The target is a nucleotidyltransferase domain-containing protein from Thermosulfurimonas.

Target sequence: MAISPERKKRYMELVGEALSRAFPEADIVFFGSLVEGDFSERLSDIDVALYLGRPLEDREYGKLLKILEEEIPLLRRVEVVDLARVKDQEFLRYIIKRGHLWKGSSARLKSLIER

Starting minibinder: MTEKDHKLIRKTKAALRKEREKLLKEEPPNEELDKLQEASLKEAARTIPNPEVFKIVAAFIIALYKQVKEDLQ

All structures and binding outcomes here are computed, and none has been checked by experiment.

Round 1 makes the replacement Q67R in the binder's third helix, where Gln67 hydrogen-bonds to the backbone of target Pro73 and Leu75 and rests against Leu74. Modeled against the target, the variant shows a large loss in affinity. It has no reliable bound arrangement, perhaps because a long cation is unwelcome so near target Arg76.

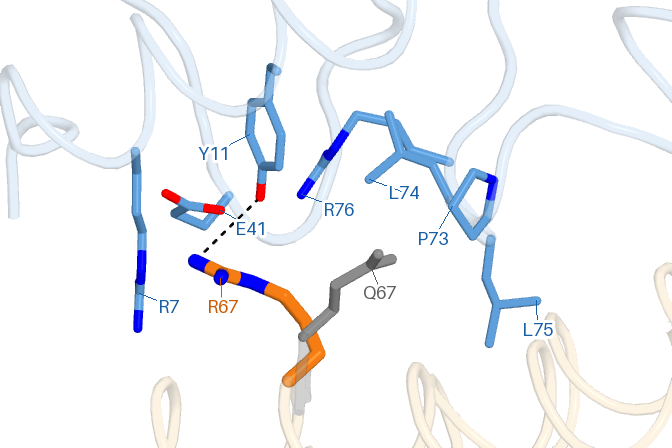
Q67R near target Pro73, Leu74, Leu75 and Arg76, with the old side chain gray, the new one orange and the target blue. These views use one predicted model apiece and draw its polar contacts as dashes; only those that persist from model to model count as bonds in the text.

Round 2 combines Q67R with L16W and F60M. Gln67 holds the same loop, while binder Leu16 touches target Leu75 and binder Phe60 covers target Glu70 and Pro73. The takeaway is that predicted binding deteriorates sharply. Again no dependable complex emerges. Q67R does that alone, so we learn little about its companions.

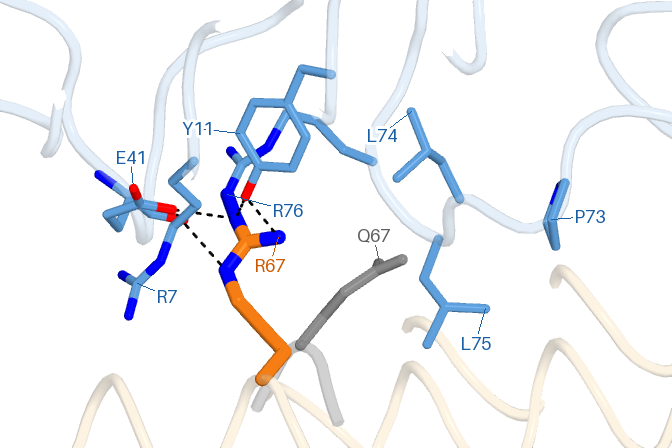
Q67R with target Pro73, Leu74, Leu75 and Arg76.

Round 3 tries L16M, L24M and E27D. Binder Leu16 meets target Leu75, Leu24 contacts target Arg42 through packing and a backbone hydrogen bond, and Glu27 forms a salt bridge to that arginine. In the model, the set hurts binding badly. Met16 still reaches Leu75, but Met24 and the shorter Asp27 both let go of Arg42. That may explain the drop, though no single replacement can be blamed.

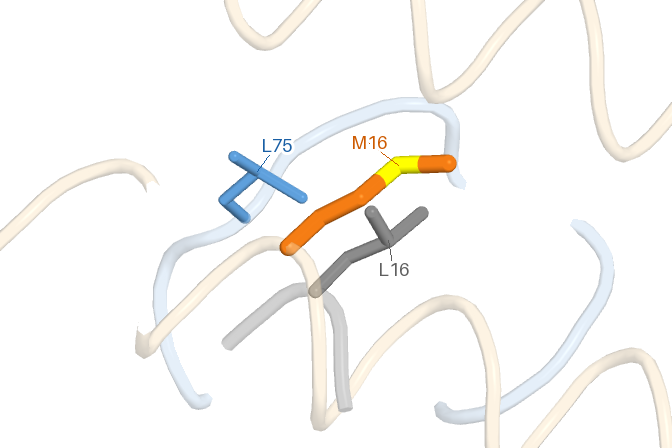
L16M beside target Leu75.

Round 4 is R20S in the first helix. Arg20 hydrogen-bonds to the backbone of target Glu41 and leans on Leu75, close to the like-charged Arg76. For predicted binding, the replacement is detrimental. Serine makes no lasting contact, and binder Lys13 loses its bond to target Ile72. Arginine's reach seems to be worth the nearby repulsion.

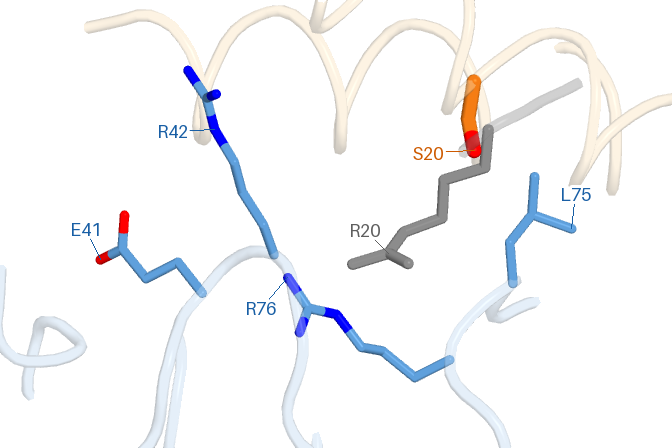
R20S with target Glu41, Arg42, Leu75 and Arg76.

Round 5 makes K13H. Binder Lys13 hydrogen-bonds to the backbone of target Leu68 and Ile72 and lies against Glu69. As modeled, the change impairs binding. His13 stays against Glu69 and bonds to its backbone instead. Lysine's flexible, charged tip probably serves the carbonyls at the end of this target helix better than a short ring can.

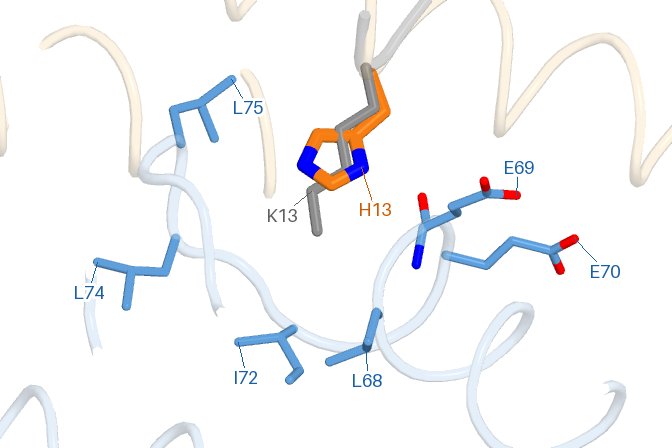
K13H near target Leu68, Glu69 and Ile72.

Round 6 tests Q73F at the binder's C-terminus, where glutamine has no consistent target contact. This leaves the binder less sticky in the prediction. Phenylalanine finds no partner either, so the contacts don't explain the decline.

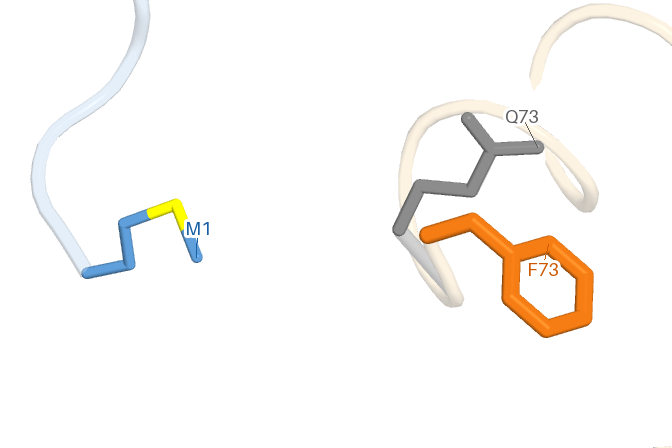
Q73F with target Met1.

Round 7 brings L24P, E27A and I56M. Binder Leu24 and Glu27 hold target Arg42, and Ile56 only grazes target Glu70. The variant shows a steep loss in computed affinity. No convincing bound structure results. Proline may disrupt the end of the first helix, and alanine cannot make a salt bridge, but these effects aren't separated.

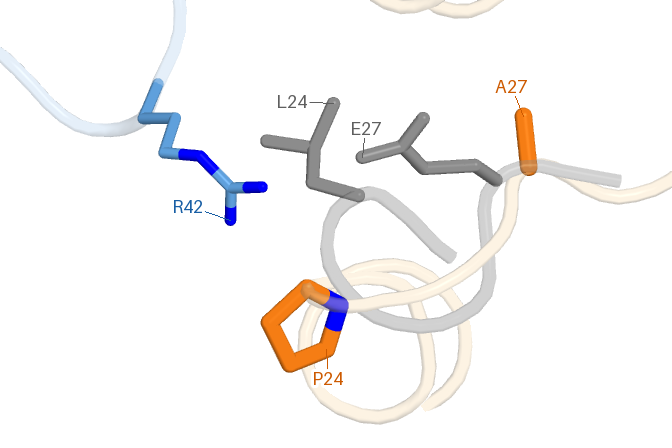
L24P and E27A beside target Arg42.

Round 8 tries N30D, A59S and K66Q. Binder Asn30 has no regular target contact, Ala59 brushes target Pro73, and Lys66 sits near the like-charged target Arg10. Here, predicted binding improves. Asp30 remains uninvolved, Ser59 still brushes Pro73, and Gln66 only skims Arg10. Relief of charge repulsion is a plausible reason, although K66Q is not tested alone. All three replacements enter the working design.

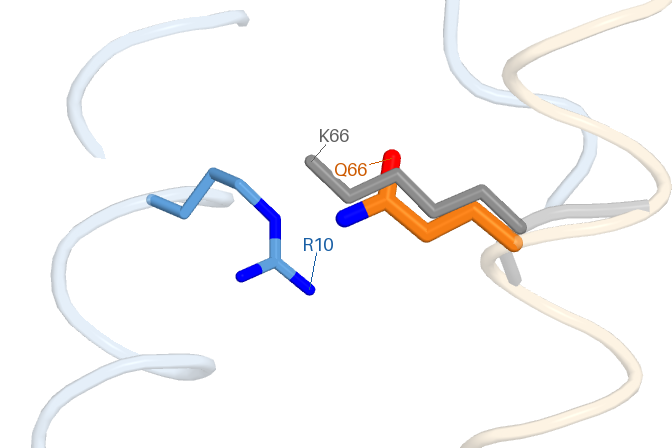
K66Q next to target Arg10.

Round 9 makes R10V in that new working design. The binder's Arg10 lies across target Glu69 and Glu70 and forms a salt bridge with the latter. Evaluated by computation, the replacement hurts binding severely. Valine touches only Glu69. This acidic patch apparently calls for a long, positive side chain.

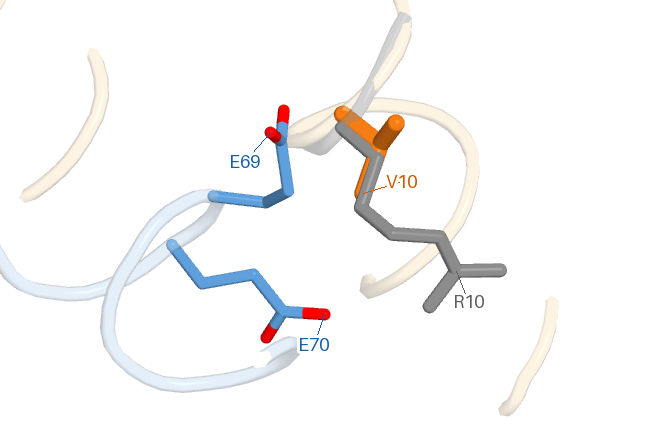
R10V facing target Glu69 and Glu70.

Round 10 is L16I, at a binder leucine that nestles against target Leu75. It is predicted to be strongly detrimental. Ile16 keeps that contact, but binder Arg17 shifts from packing against Leu75 to bonding with its backbone, and binder Arg10 slips off target Glu69. Isoleucine branches closer to the backbone, which may unsettle its neighbors.

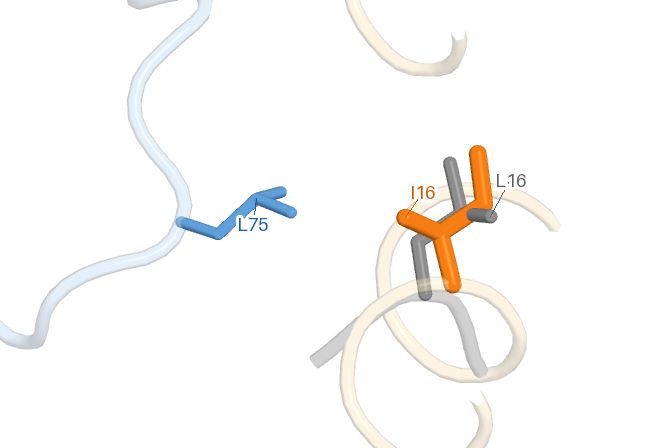
L16I against target Leu75.

Round 11 combines R17N, I56K and D71Y. Binder Arg17 now pairs with target Glu69 and touches Leu75, Ile56 grazes target Glu70, and Asp71 bridges target Arg7 and Arg76 while contacting Glu41. The modeled trio appears to impair binding greatly. Lys56 gains a salt bridge to target Glu71, but Asn17 hardly reaches Leu75 and Tyr71 merely rests on target Arg42. The new charge pair probably cannot repay those lost.

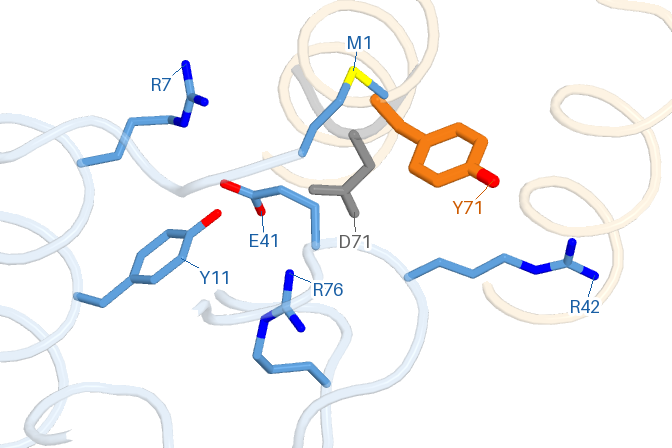
D71Y among target Arg7, Glu41, Arg42 and Arg76.

Round 12 tests F60Y, where the binder's ring lies on target Glu70 and Pro73. This renders the binder far less sticky in the model. Tyr60 keeps both contacts and adds hydrogen bonds to the backbone of target Glu69, Glu70 and Glu71, while binder Arg10 stops packing against Glu70. Accommodating the hydroxyl may cost more than its bonds return.

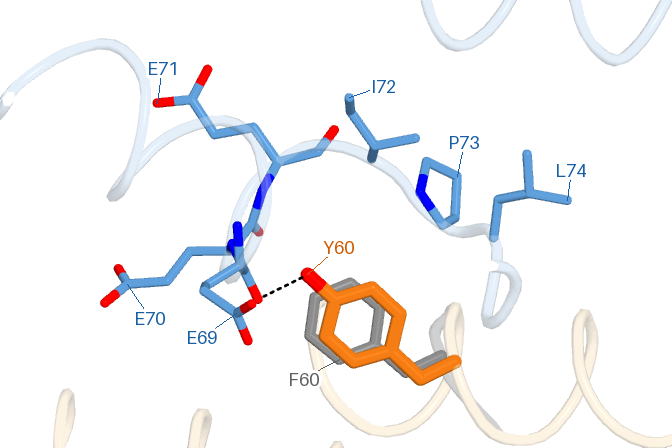
F60Y with target Glu69, Glu70, Glu71 and Pro73.

Round 13 makes Q67E. Binder Gln67 still bonds to the backbone of target Pro73 and Leu75 and touches Leu74. The variant shows a gain in predicted affinity. Glu67 lies against Leu74 and Leu75 and bonds to the backbone of Leu75 and Arg76, and binder Arg17 also gains a bond to Leu75. A carboxylate likely suits the backbone NH groups and positive surroundings, which would also fit the result with arginine. Q67E joins the working design.

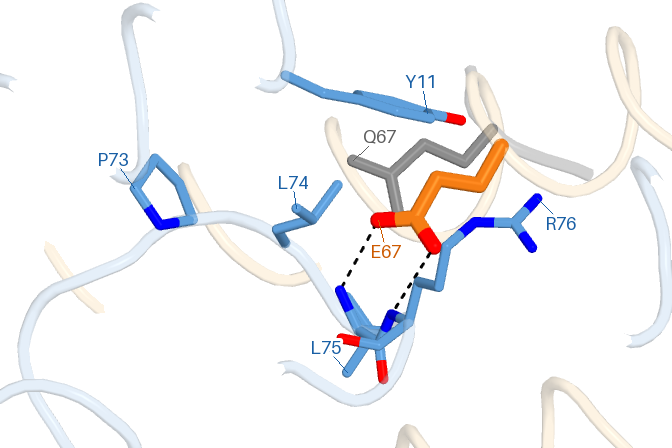
Q67E along target Pro73, Leu74, Leu75 and Arg76.

Round 14 brings I9R, L64A and E70D. Binder Ile9 touches target Glu70, Leu64 touches target Leu75, and the binder's own Glu70 forms salt bridges with target Arg7 and Arg10. The upshot is that computed binding deteriorates markedly. Those contacts all survive, and Arg9 adds a bond to the backbone of target Glu70, so the cause is unclear. Alanine may simply cover Leu75 too thinly.

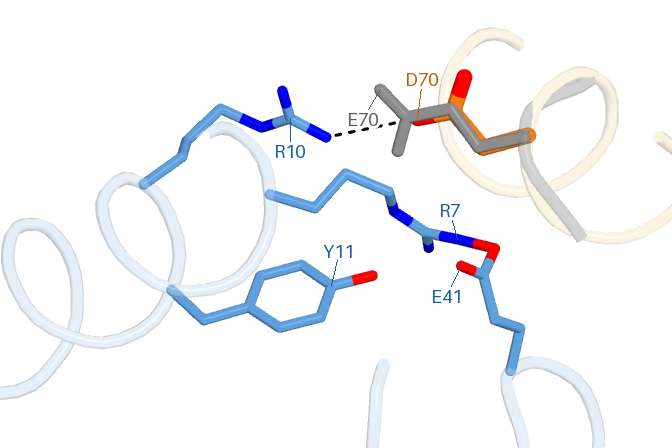
E70D near target Arg7 and Arg10.

Round 15 is R20W, with binder Arg20 still on target Leu75 and close to Arg76. The replacement hurts predicted binding. Trp20 packs against both, but binder Arg10 loses its salt bridge to target Glu70 and binder Lys13 its bond to target Ile72. As with serine, removing Arg20 seems to disturb contacts further along the helix.

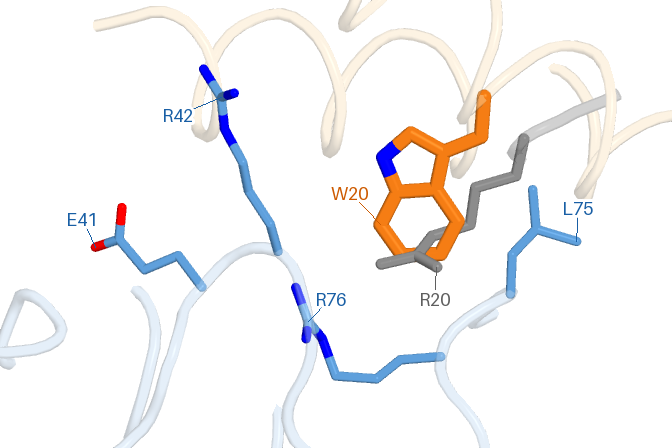
R20W beside target Leu75 and Arg76.

Round 16 tries R10F, L24F and D71E. Binder Arg10 grips target Glu69 and Glu70, Leu24 has a backbone hydrogen bond with target Arg42, and Asp71 bridges target Arg7 and Arg76. Together they are highly detrimental to modeled binding. Phe10 scarcely touches Glu69, Phe24 leans on Arg42, and the binder's new Glu71 loses both bridges and sits near the like-charged target Glu41. Losing charge pairs on both helices is the likely cause.

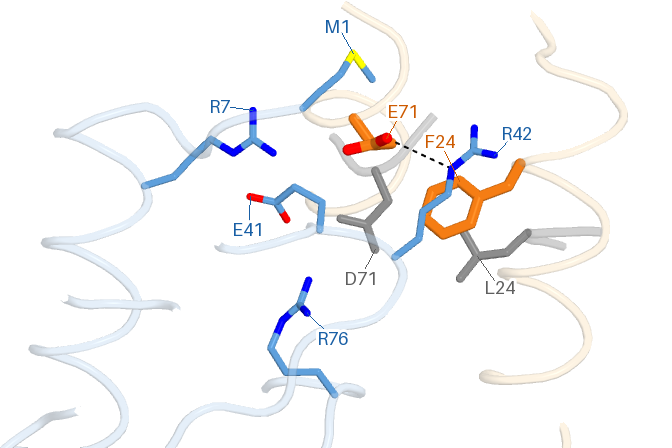
D71E and L24F with target Arg7, Glu41, Arg42 and Arg76.

Round 17 returns to L16I, now with Glu67 present and binder Leu16 still on target Leu75. In the model it impairs binding heavily. Ile16 retains the contact, but binder Lys13 loses its bond to target Ile72 and binder Glu67 comes off target Leu74. Side-chain shape again seems to matter as much as hydrophobicity.

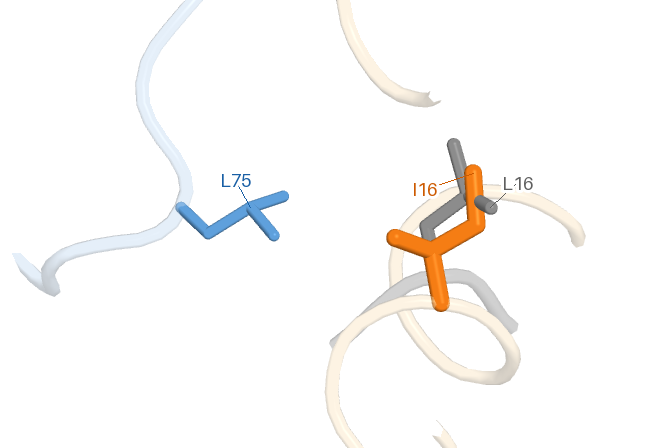
L16I next to target Leu75.

The best design is the one from round 13, carrying N30D, A59S, K66Q and Q67E. It is predicted to bind far better than the start, with a confidently modeled interface.

Final sequence: MTEKDHKLIRKTKAALRKEREKLLKEEPPDEELDKLQEASLKEAARTIPNPEVFKIVASFIIALYQEVKEDLQ

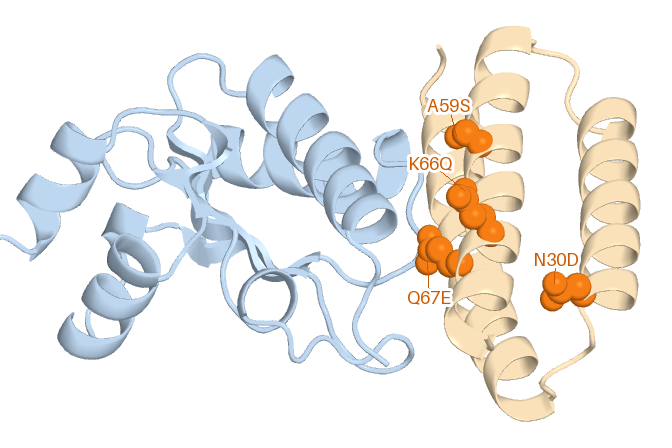
The final complex, with the target pale blue, the binder pale orange and side chains that differ from the start as orange spheres.

The predictions favor a binder that wraps the target's Pro73–Leu75 loop in well-fitted nonpolar side chains: leucine at 16, phenylalanine at 60 and, on less direct evidence, leucine at 64. They favor long cations on the first helix, with Arg10 and Arg17 facing target Glu70 and Glu69, Lys13 reaching the backbone of target Leu68 and Ile72, and Arg20 resting on target Leu75.

Toward the target's basic side, they favor glutamate at binder position 67 for the loop backbone. Binder Glu70 and Asp71 pair with target Arg7, Arg10 and Arg76, binder Glu27 pairs with target Arg42, and a neutral residue at 66 seems suitable, though these are only ever changed in combination.

The models argue against arginine at 67, isoleucine at 16, tyrosine at 60, phenylalanine at 73, and trading away the long basic side chains at 10, 13 and 20, even when the substitute adds contacts of its own.